User: The target is the heavy-metal resistance protein from Algoriphagus zhangzhouensis.

Target sequence: MIKMNAKPLPYLLIVGLLGWVFPAFGQVKELGNERVEELLQIVRLDERELIKKLDVDTDEPLVKVLEFSLKSYDQGITQVESKHQSLINTSLREFDKKLDEIEDDMDFEAVLEQINLLKITLSPLEKEFQEVETQLNSRLQLSLSEKQFKQWKHYFERKKKNKSGRTPMPMAGPTAKSMVL

Starting nanobody, numbered sequentially along the chain: QVQLVESGGGLVQAGDSLRLSCAASGRFFSFFSMGWFRQALGKEREFVAVILWDGDSTYYTDSVKGRFTISRDNAKNTVYLQMNSLKPEDTAVYYCARSLKATGRGLDKEKRYNYWGQGTQVTVSS

Predicted structure:
């Protein structure tokens, strides 16, 4: 009896199962990463919104540059999060635990202290996010006219401010923004 | 200061649906739990529903389970209450509330919530 069969792939598939967990790893943690992005004022950008804002939708070469640049930025943000995913998860878990341990439910100062400590703990991510933003700005500075680059900077700064302010309330209270929580 | 503004209330008939919205101002919306409470005329305010920061962990009082759905949109700083199959006993002022607790027990208790909206009236006629 001639046995011509190679060893089956089941051994390699077991190792491959460990490998596929890595690609899904960052996606499973996306909700926690949203909290980090809010804390550090990291914005996600919509290419179509920017193209319309700059009024360049008929400039096909520039549209493609913008689409590539914003995609690279988005991937860069995700890569920073993936690189530090263990720190993010551990830090947020500890933050939630500390918040729940605050006995006085009205102790805003204690909550603010925990938020500040969390921001300090995540400072390595903040520096890397800043590098990703610098790369985007440099690429757009080379590709956009001076007028368009000013429009881009204004748009980006507005998006970052809106990240911290969110949905505006009716202007009945003069101190709404002064309460950080 | 954080402000919570409810909208979407109104007068409807039994069996109808309504969707309430609560827009929140301020930072860190995605860090905290959001709840809905209601107060019928002459009664104490009671827990309706809560959603944790993850958008998936939800809890309901027994009388609304299967009819009401709480959800949140962290990009819009908004929490929603979808109310289906409304009954006259659902008639109340509905309040949105925010808790400093990200997780934990007792989110069915008013004392865990430190910011409250002004309320929106829901009236369900028979």
């Amino acid at each position: 009896m001639i046995k011509m069969n190679a060893k089956p792939l089941p051994y390699l598939l077991i190792v491959g199962l460990l490998g596929w967990v890595f690609p899904a790893f960052g996606q499973v943690k996306e909700l926690g990463n949203e909290r980090v992005e809010e804390l550090l004022q990291i914005v996600r950008l919509d290419e179509r919104e920017l193209i319309k804002k700059l009024d360049v939708d008929t400039d096909e070469p520039l549209v493609k540059v913008l689409e590539f640049s914003l995609k690279s930025y988005d991937q860069g943000i995700t890569q920073v999060e993936s690189k530090h995913q263990s720190l993010i998860n551990t830090s947020l878990r500890e933050f939630d635990k500390k918040l729940d341990e605050i006995e006085d439910d009205m102790d805003f100062e204690a909550v603010l202290e925990q938020i500040n400590l969390l921001k300090i703990t995540l400072s390595p991510l903040e520096k890397e996010f800043q590098e990703v933003e610098t790369q985007l700005n440099s690429r757009l500075q080379l590709s956009l006219s001076e007028k368009q680059f000013k429009q881009w900077k204004h748009y980006f700064e507005r998006k970052k401010k809106n990240k911290s302010g969110r949905t505006p309330m009716p202007m009945a209270g003069p101190t709404a923004k002064s309460m950080v929580l | 200061q954080v402000q919570l503004v409810e909208s979407g209330g109104g007068l409807v008939q039994a069996g109808d649906s309504l969707r309430l919205s609560c827009a929140a101002s301020g930072r860190f919306f995605s860090f905290f739990s959001m709840g809905w409470f209601r107060q019928a005329l002459g009664k104490e305010r009671e827990f309706v529903a809560v959603i944790l920061w993850d958008g998936d962990s939800t809890y309901y009082t027994d009388s609304v389970k299967g009819r009401f759905t709480i959800s949140r949109d962290n990009a819009k700083n908004t929490v929603y209450l979808q109310m289906n199959s409304l009954k006259p006993e659902d008639t109340a002022v509905y309040y949105c509330a925010r808790s400093l607790k990200a997780t934990g027990r007792g989110l069915d208790k008013e004392k865990r919530y430190n910011y409250w909206g002004q309320g929106t009236q829901v009236t369900v006629s028979s």

Reply: All structures and binding effects here are computed predictions, not measurements.

User: What does R27S/F32K in the nanobody's CDR1 do?

Reply: Predicted binding is greatly reduced, so the starting design remains the template. R27 originally touches the target's S164, and F32 its V111, but the mutant has no reliable pose. A charge beside nonpolar V111 may be costly, though the swaps cannot be judged separately.

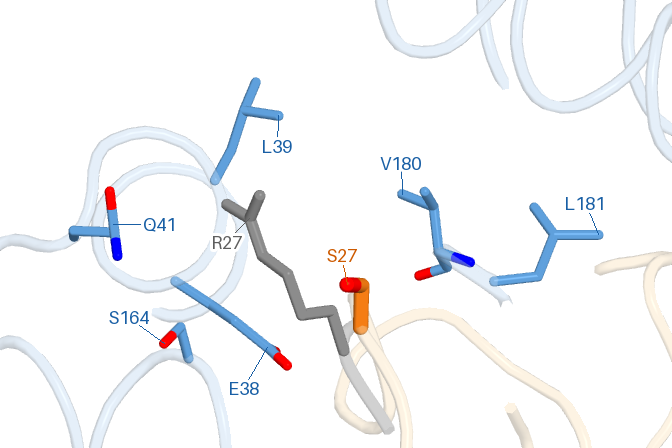
R27S overlaid on the template's pose near target E38, L39 and S164, with the old side chain gray, the new one orange and target residues blue. Only one of the repeated predictions is pictured each time, with dashes for its possible hydrogen bonds; a bond that most other predictions lack is treated as absent in the text.

User: And F28S, also in CDR1?

Reply: It ranks far worse and is dropped. F28 rests against the target's L39 and I115 while its backbone hydrogen-bonds to E38. With serine, no dependable pose emerges, probably because a small polar side chain cannot cover that hydrophobic patch.

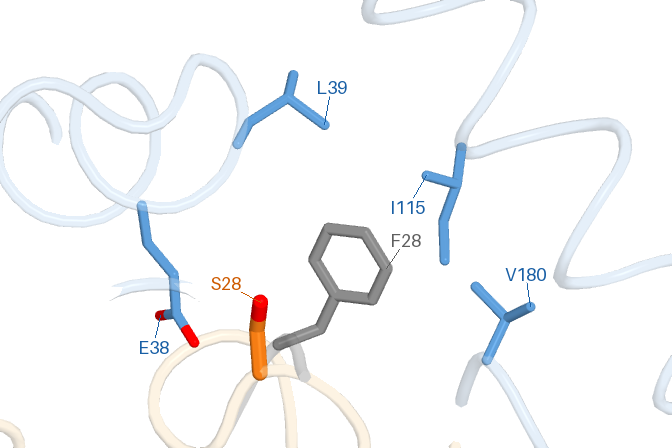
F28S overlaid on the template's pose, with target E38, L39 and I115.

User: What about G26E in the same loop?

Reply: Predicted binding is essentially unchanged, and the template stays. G26 only grazes the target's S164, G165, R166 and L181, and glutamate finds no lasting partner. The pose shifts: the binder's F32 reaches target F108, while its K101 loses a hydrogen bond to target L99.

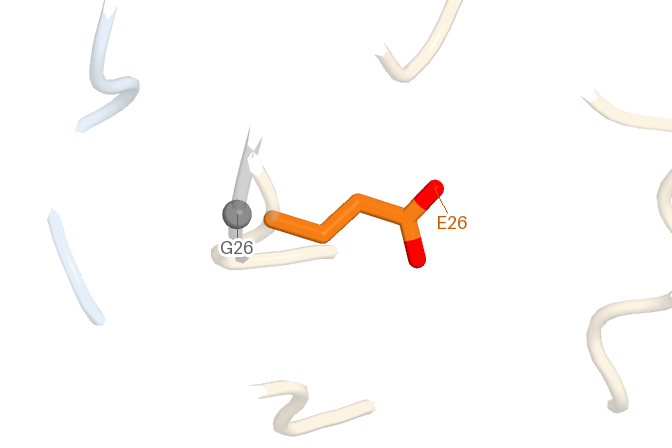
G26E, with no target residue close enough to draw.

User: How does F28L/K101R fare, spanning CDR1 and CDR3?

Reply: It outperforms the template in silico and replaces it. L28 keeps the contacts with target L39, I115 and E38, and now leans against E38 too. R101 retains lysine's salt bridge to target D105 and its hydrogen bonds to the backbone of D100 and I102, trading L99 for E103.

As the pose shifts, the binder's F31 gains target L92 and its F32 leaves V111. Both swaps preserve the original chemistry, and neither can take the credit alone.

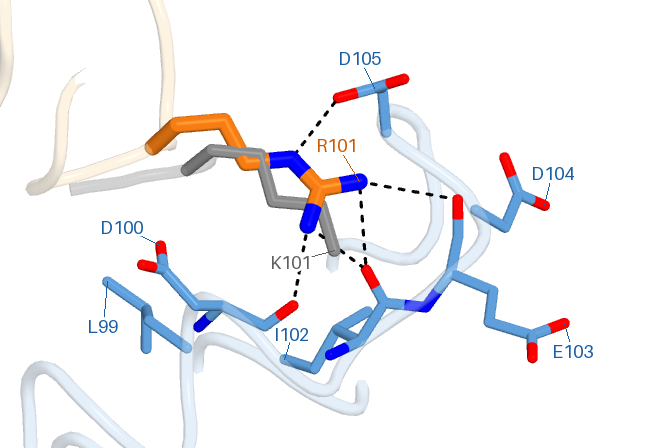
K101R beside target L99, D100, I102, E103 and D105.

User: What happens with A102P in CDR3?

Reply: This mutant is predicted to bind more tightly and becomes the template. Alanine touches the target's D96, whereas proline extends to L99 and D100 as well. Its ring plausibly fills more space against the helix and stiffens the loop, outweighing a lost contact between binder N114 and target M106.

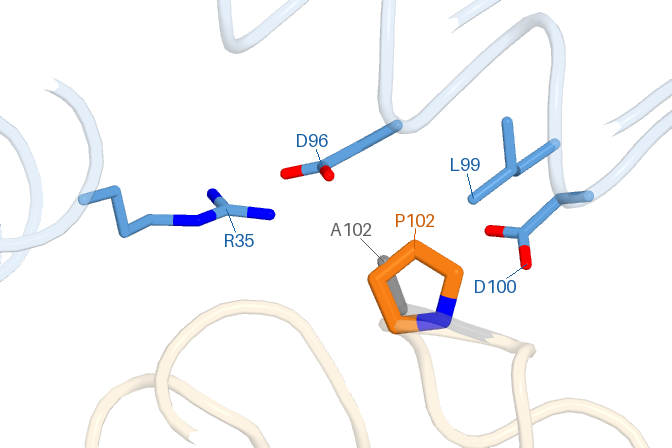
A102P with target D96, L99 and D100.

User: And S30K/D54T, in CDR1 and CDR2?

Reply: It underperforms badly in silico and is discarded. S30 hydrogen-bonds to the target's E38 through both backbone and side chain, while D54 only brushes L31. The mutant has no trustworthy pose. Lysine may be too long for serine's role despite its complementary charge, but D54T could also be responsible.

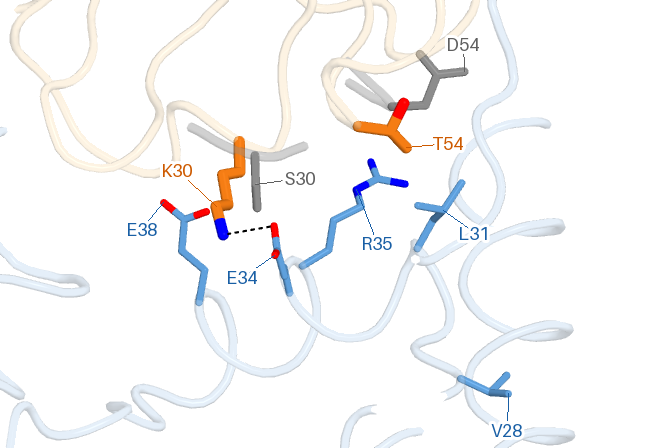
S30K/D54T with target L31, E34, R35 and E38.

User: What does N114Q in CDR3 change?

Reply: Predicted binding is improved, and the swap joins the template. Like asparagine, glutamine hydrogen-bonds to the backbone of target D105 and touches F108. It also reaches M106, presumably through its extra methylene. Elsewhere, the binder's F32 and L100 pick up target L181.

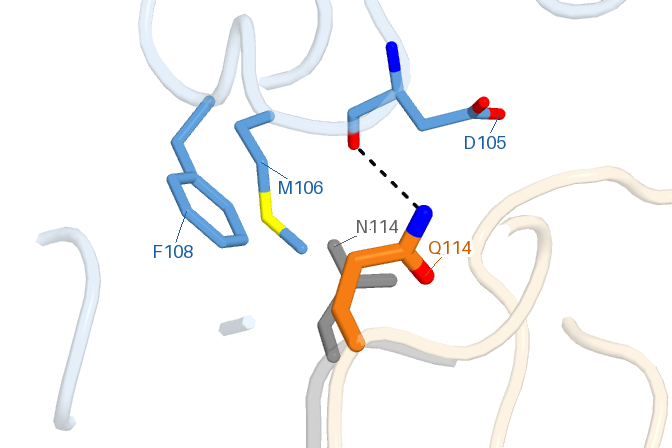
N114Q with target D105, M106 and F108.

User: What about S30T in CDR1?

Reply: It ranks about level, so serine stays. Threonine keeps the hydrogen bonds to target E38, adds a backbone bond to R35 and nestles against both. Meanwhile, binder L100 exchanges target L181 for V180, and binder Y115 loses F108. Either small hydroxyl side chain seems to serve.

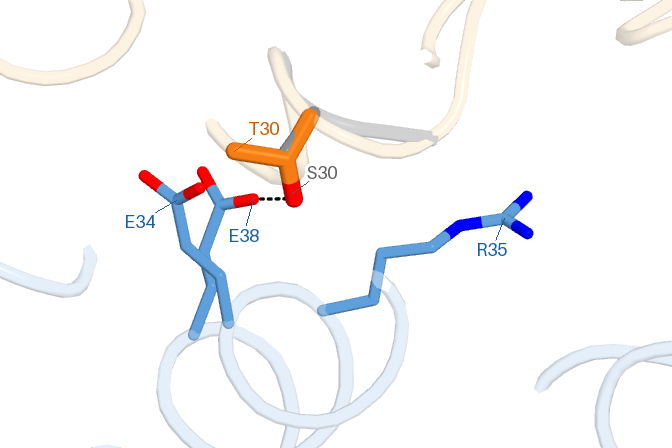
S30T with target E34, R35 and E38.

User: And R112I in CDR3?

Reply: The mutant is predicted to bind far more weakly and is set aside. R112 forms a salt bridge with the target's D105, which isoleucine can merely touch. The pose moves, the binder's F32 and L100 lose target L181, and its R101 loses a hydrogen bond to D100. Replacing a charged partner with a greasy one probably suits this acidic loop poorly.

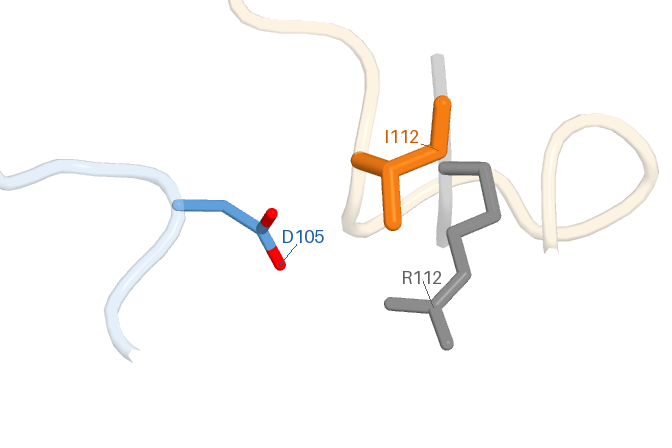
R112I beside target D105.

User: How does L28P/T103V do, in CDR1 and CDR3?

Reply: Predicted binding is sharply reduced, and the template is retained. L28 contacts target E38, L39 and I115, and T103 hydrogen-bonds to D100. No credible pose remains. Proline lacks a backbone NH and valine lacks threonine's hydroxyl, so either could disrupt hydrogen bonding.

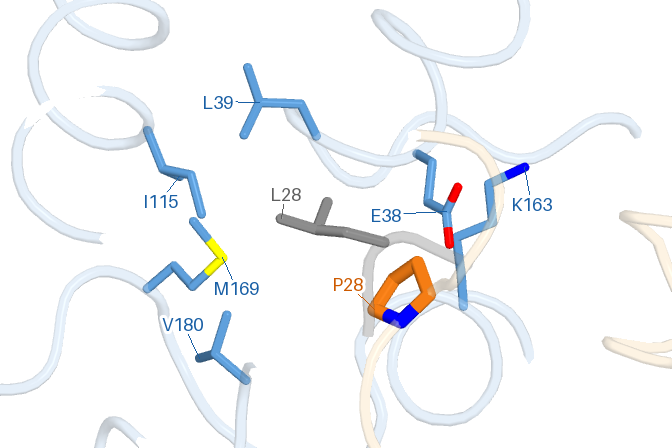
L28P overlaid on the template's pose, with target E38, L39 and I115.

User: What about R27M in CDR1?

Reply: Predicted binding hardly changes, and the swap is not kept. R27 hydrogen-bonds to the backbone of target L39 and S164 and touches M169. Methionine lies against P168 and P170 instead, while binder F32 and Y115 lose target L181. Arginine appears dispensable, which casts suspicion on F32K in R27S/F32K, although serine need not behave like methionine.

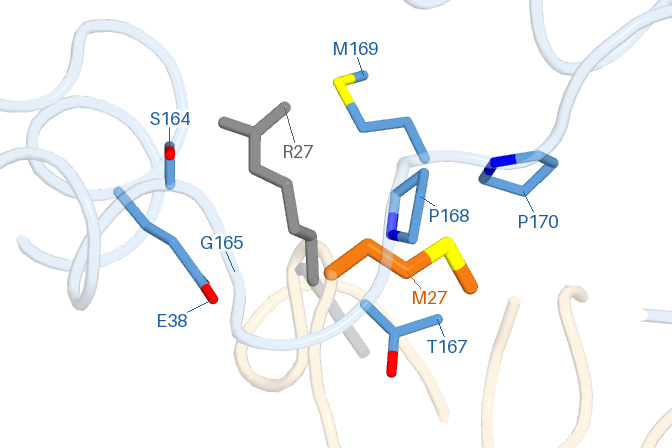
R27M with target S164, P168, M169 and P170.

User: And F31M in that loop?

Reply: It ranks worse, so phenylalanine stays. F31 sits among the target's R35, L39, L92, F95 and L118. Methionine keeps F95 and R35, including the backbone hydrogen bond to R35, but loses the leucines. Contacts near the target's C-terminus also reshuffle. A slim, flexible chain likely fills this pocket less well than a ring.

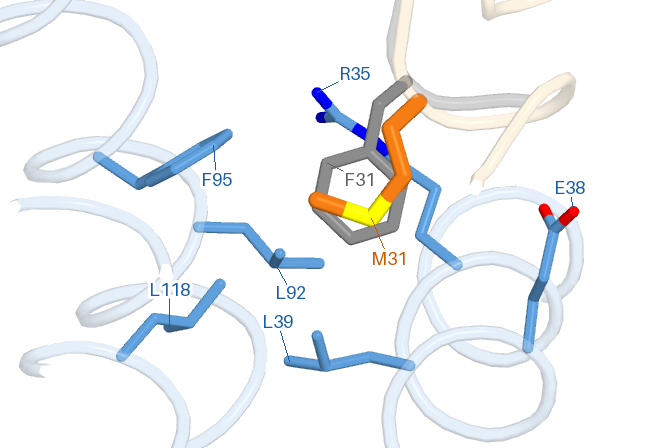
F31M among target R35, L39, L92, F95 and L118.

User: What does F32W do next door?

Reply: It is predicted to bind more tightly, giving a new template. F32 touches the target's terminal L181, whereas tryptophan settles against L99 and I115 on the helices. The larger ring seems to bridge that hydrophobic surface. The binder's R27 and Y115 also gain hydrogen bonds to the backbone of target V180 and S178, respectively, though its F31 loses L92.

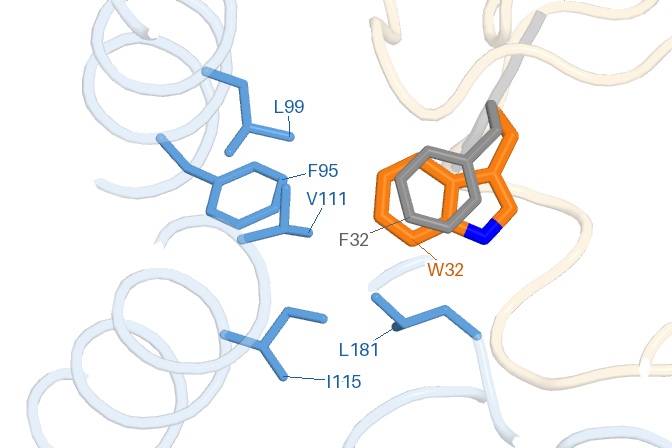
F32W with target L99, I115 and L181.

User: How does F31M fare with W32 in place?

Reply: It again underperforms in silico and is left out. F31 here contacts target R35, L39, F95 and L118. Methionine holds R35 and L39 and adds a backbone hydrogen bond to R35, but gives up F95 and L118. Binder T103 gains contact with target D100, apparently too little to compensate. Both comparisons suggest the pocket prefers phenylalanine's bulk.

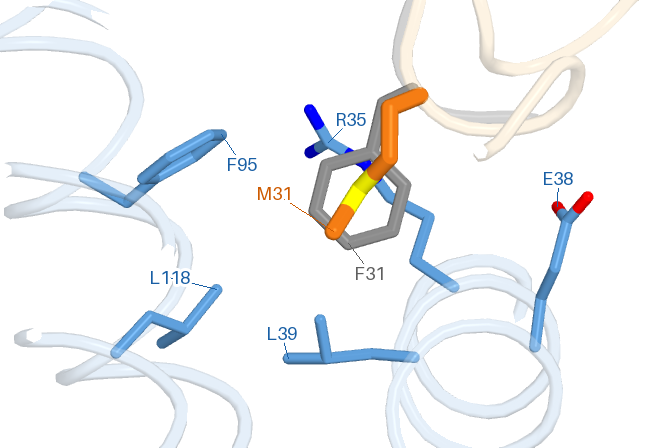
F31M with target R35, L39, F95 and L118.

User: And R112S in CDR3?

Reply: Predicted binding is reduced, so arginine stays. The salt bridge to target D105 gives way to a glancing contact, the pose shifts, and binder R27 loses its backbone bond with target V180. Serine and isoleucine both fall short, pointing to the missing positive charge.

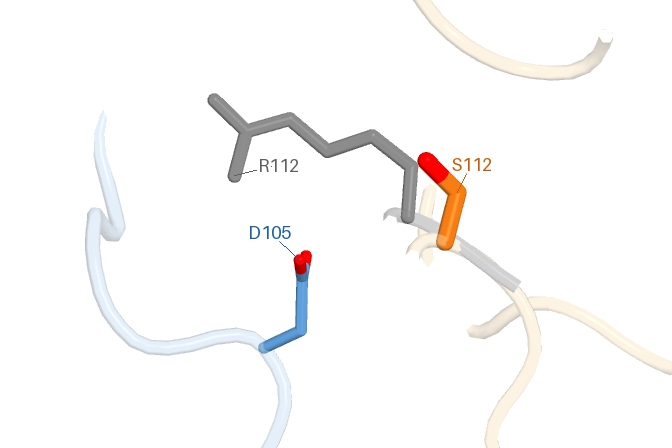
R112S beside target D105.

User: Which design is best overall?

Reply: The template carrying F28L/F32W/K101R/A102P/N114Q ranks far better than the start and has a confidently predicted interface.

Its sequence is: QVQLVESGGGLVQAGDSLRLSCAASGRLFSFWSMGWFRQALGKEREFVAVILWDGDSTYYTDSVKGRFTISRDNAKNTVYLQMNSLKPEDTAVYYCARSLRPTGRGLDKEKRYQYWGQGTQVTVSS

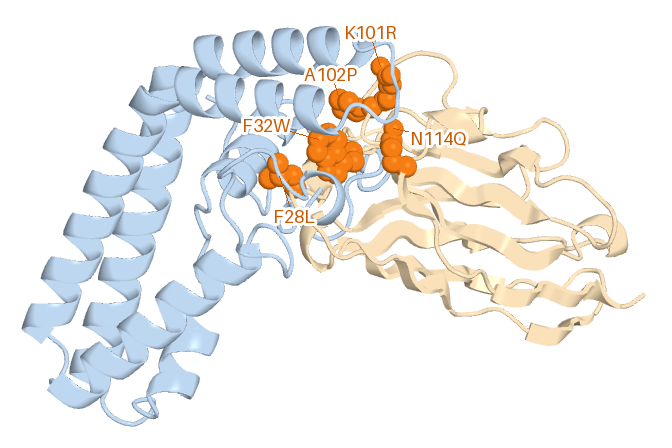
The final complex, with the target pale blue, the binder pale orange and side chains that differ from the start as orange spheres.

User: What does this target want from a binder?

Reply: The predictions favor hydrophobic CDR1 side chains against the target's helices: leucine or phenylalanine at binder position 28 for L39 and I115, phenylalanine at 31 for F95 and L118, and tryptophan at 32 for L99 and I115. Serine or threonine at 30 hydrogen-bonds to target E38. Binder W53 and L100 cover the target around L31 and F108, though neither is varied.

In CDR3, they favor positive side chains at 101 and 112 for target D105, proline at 102 against D96 and L99, and glutamine at 114 for M106 and F108. Positions 26 and 27 look more tolerant.

The swaps to avoid are serine at 28, methionine at 31 and loss of the charge at 112. R27S/F32K, S30K/D54T and L28P/T103V are also strongly disfavored, but only as pairs can they be judged.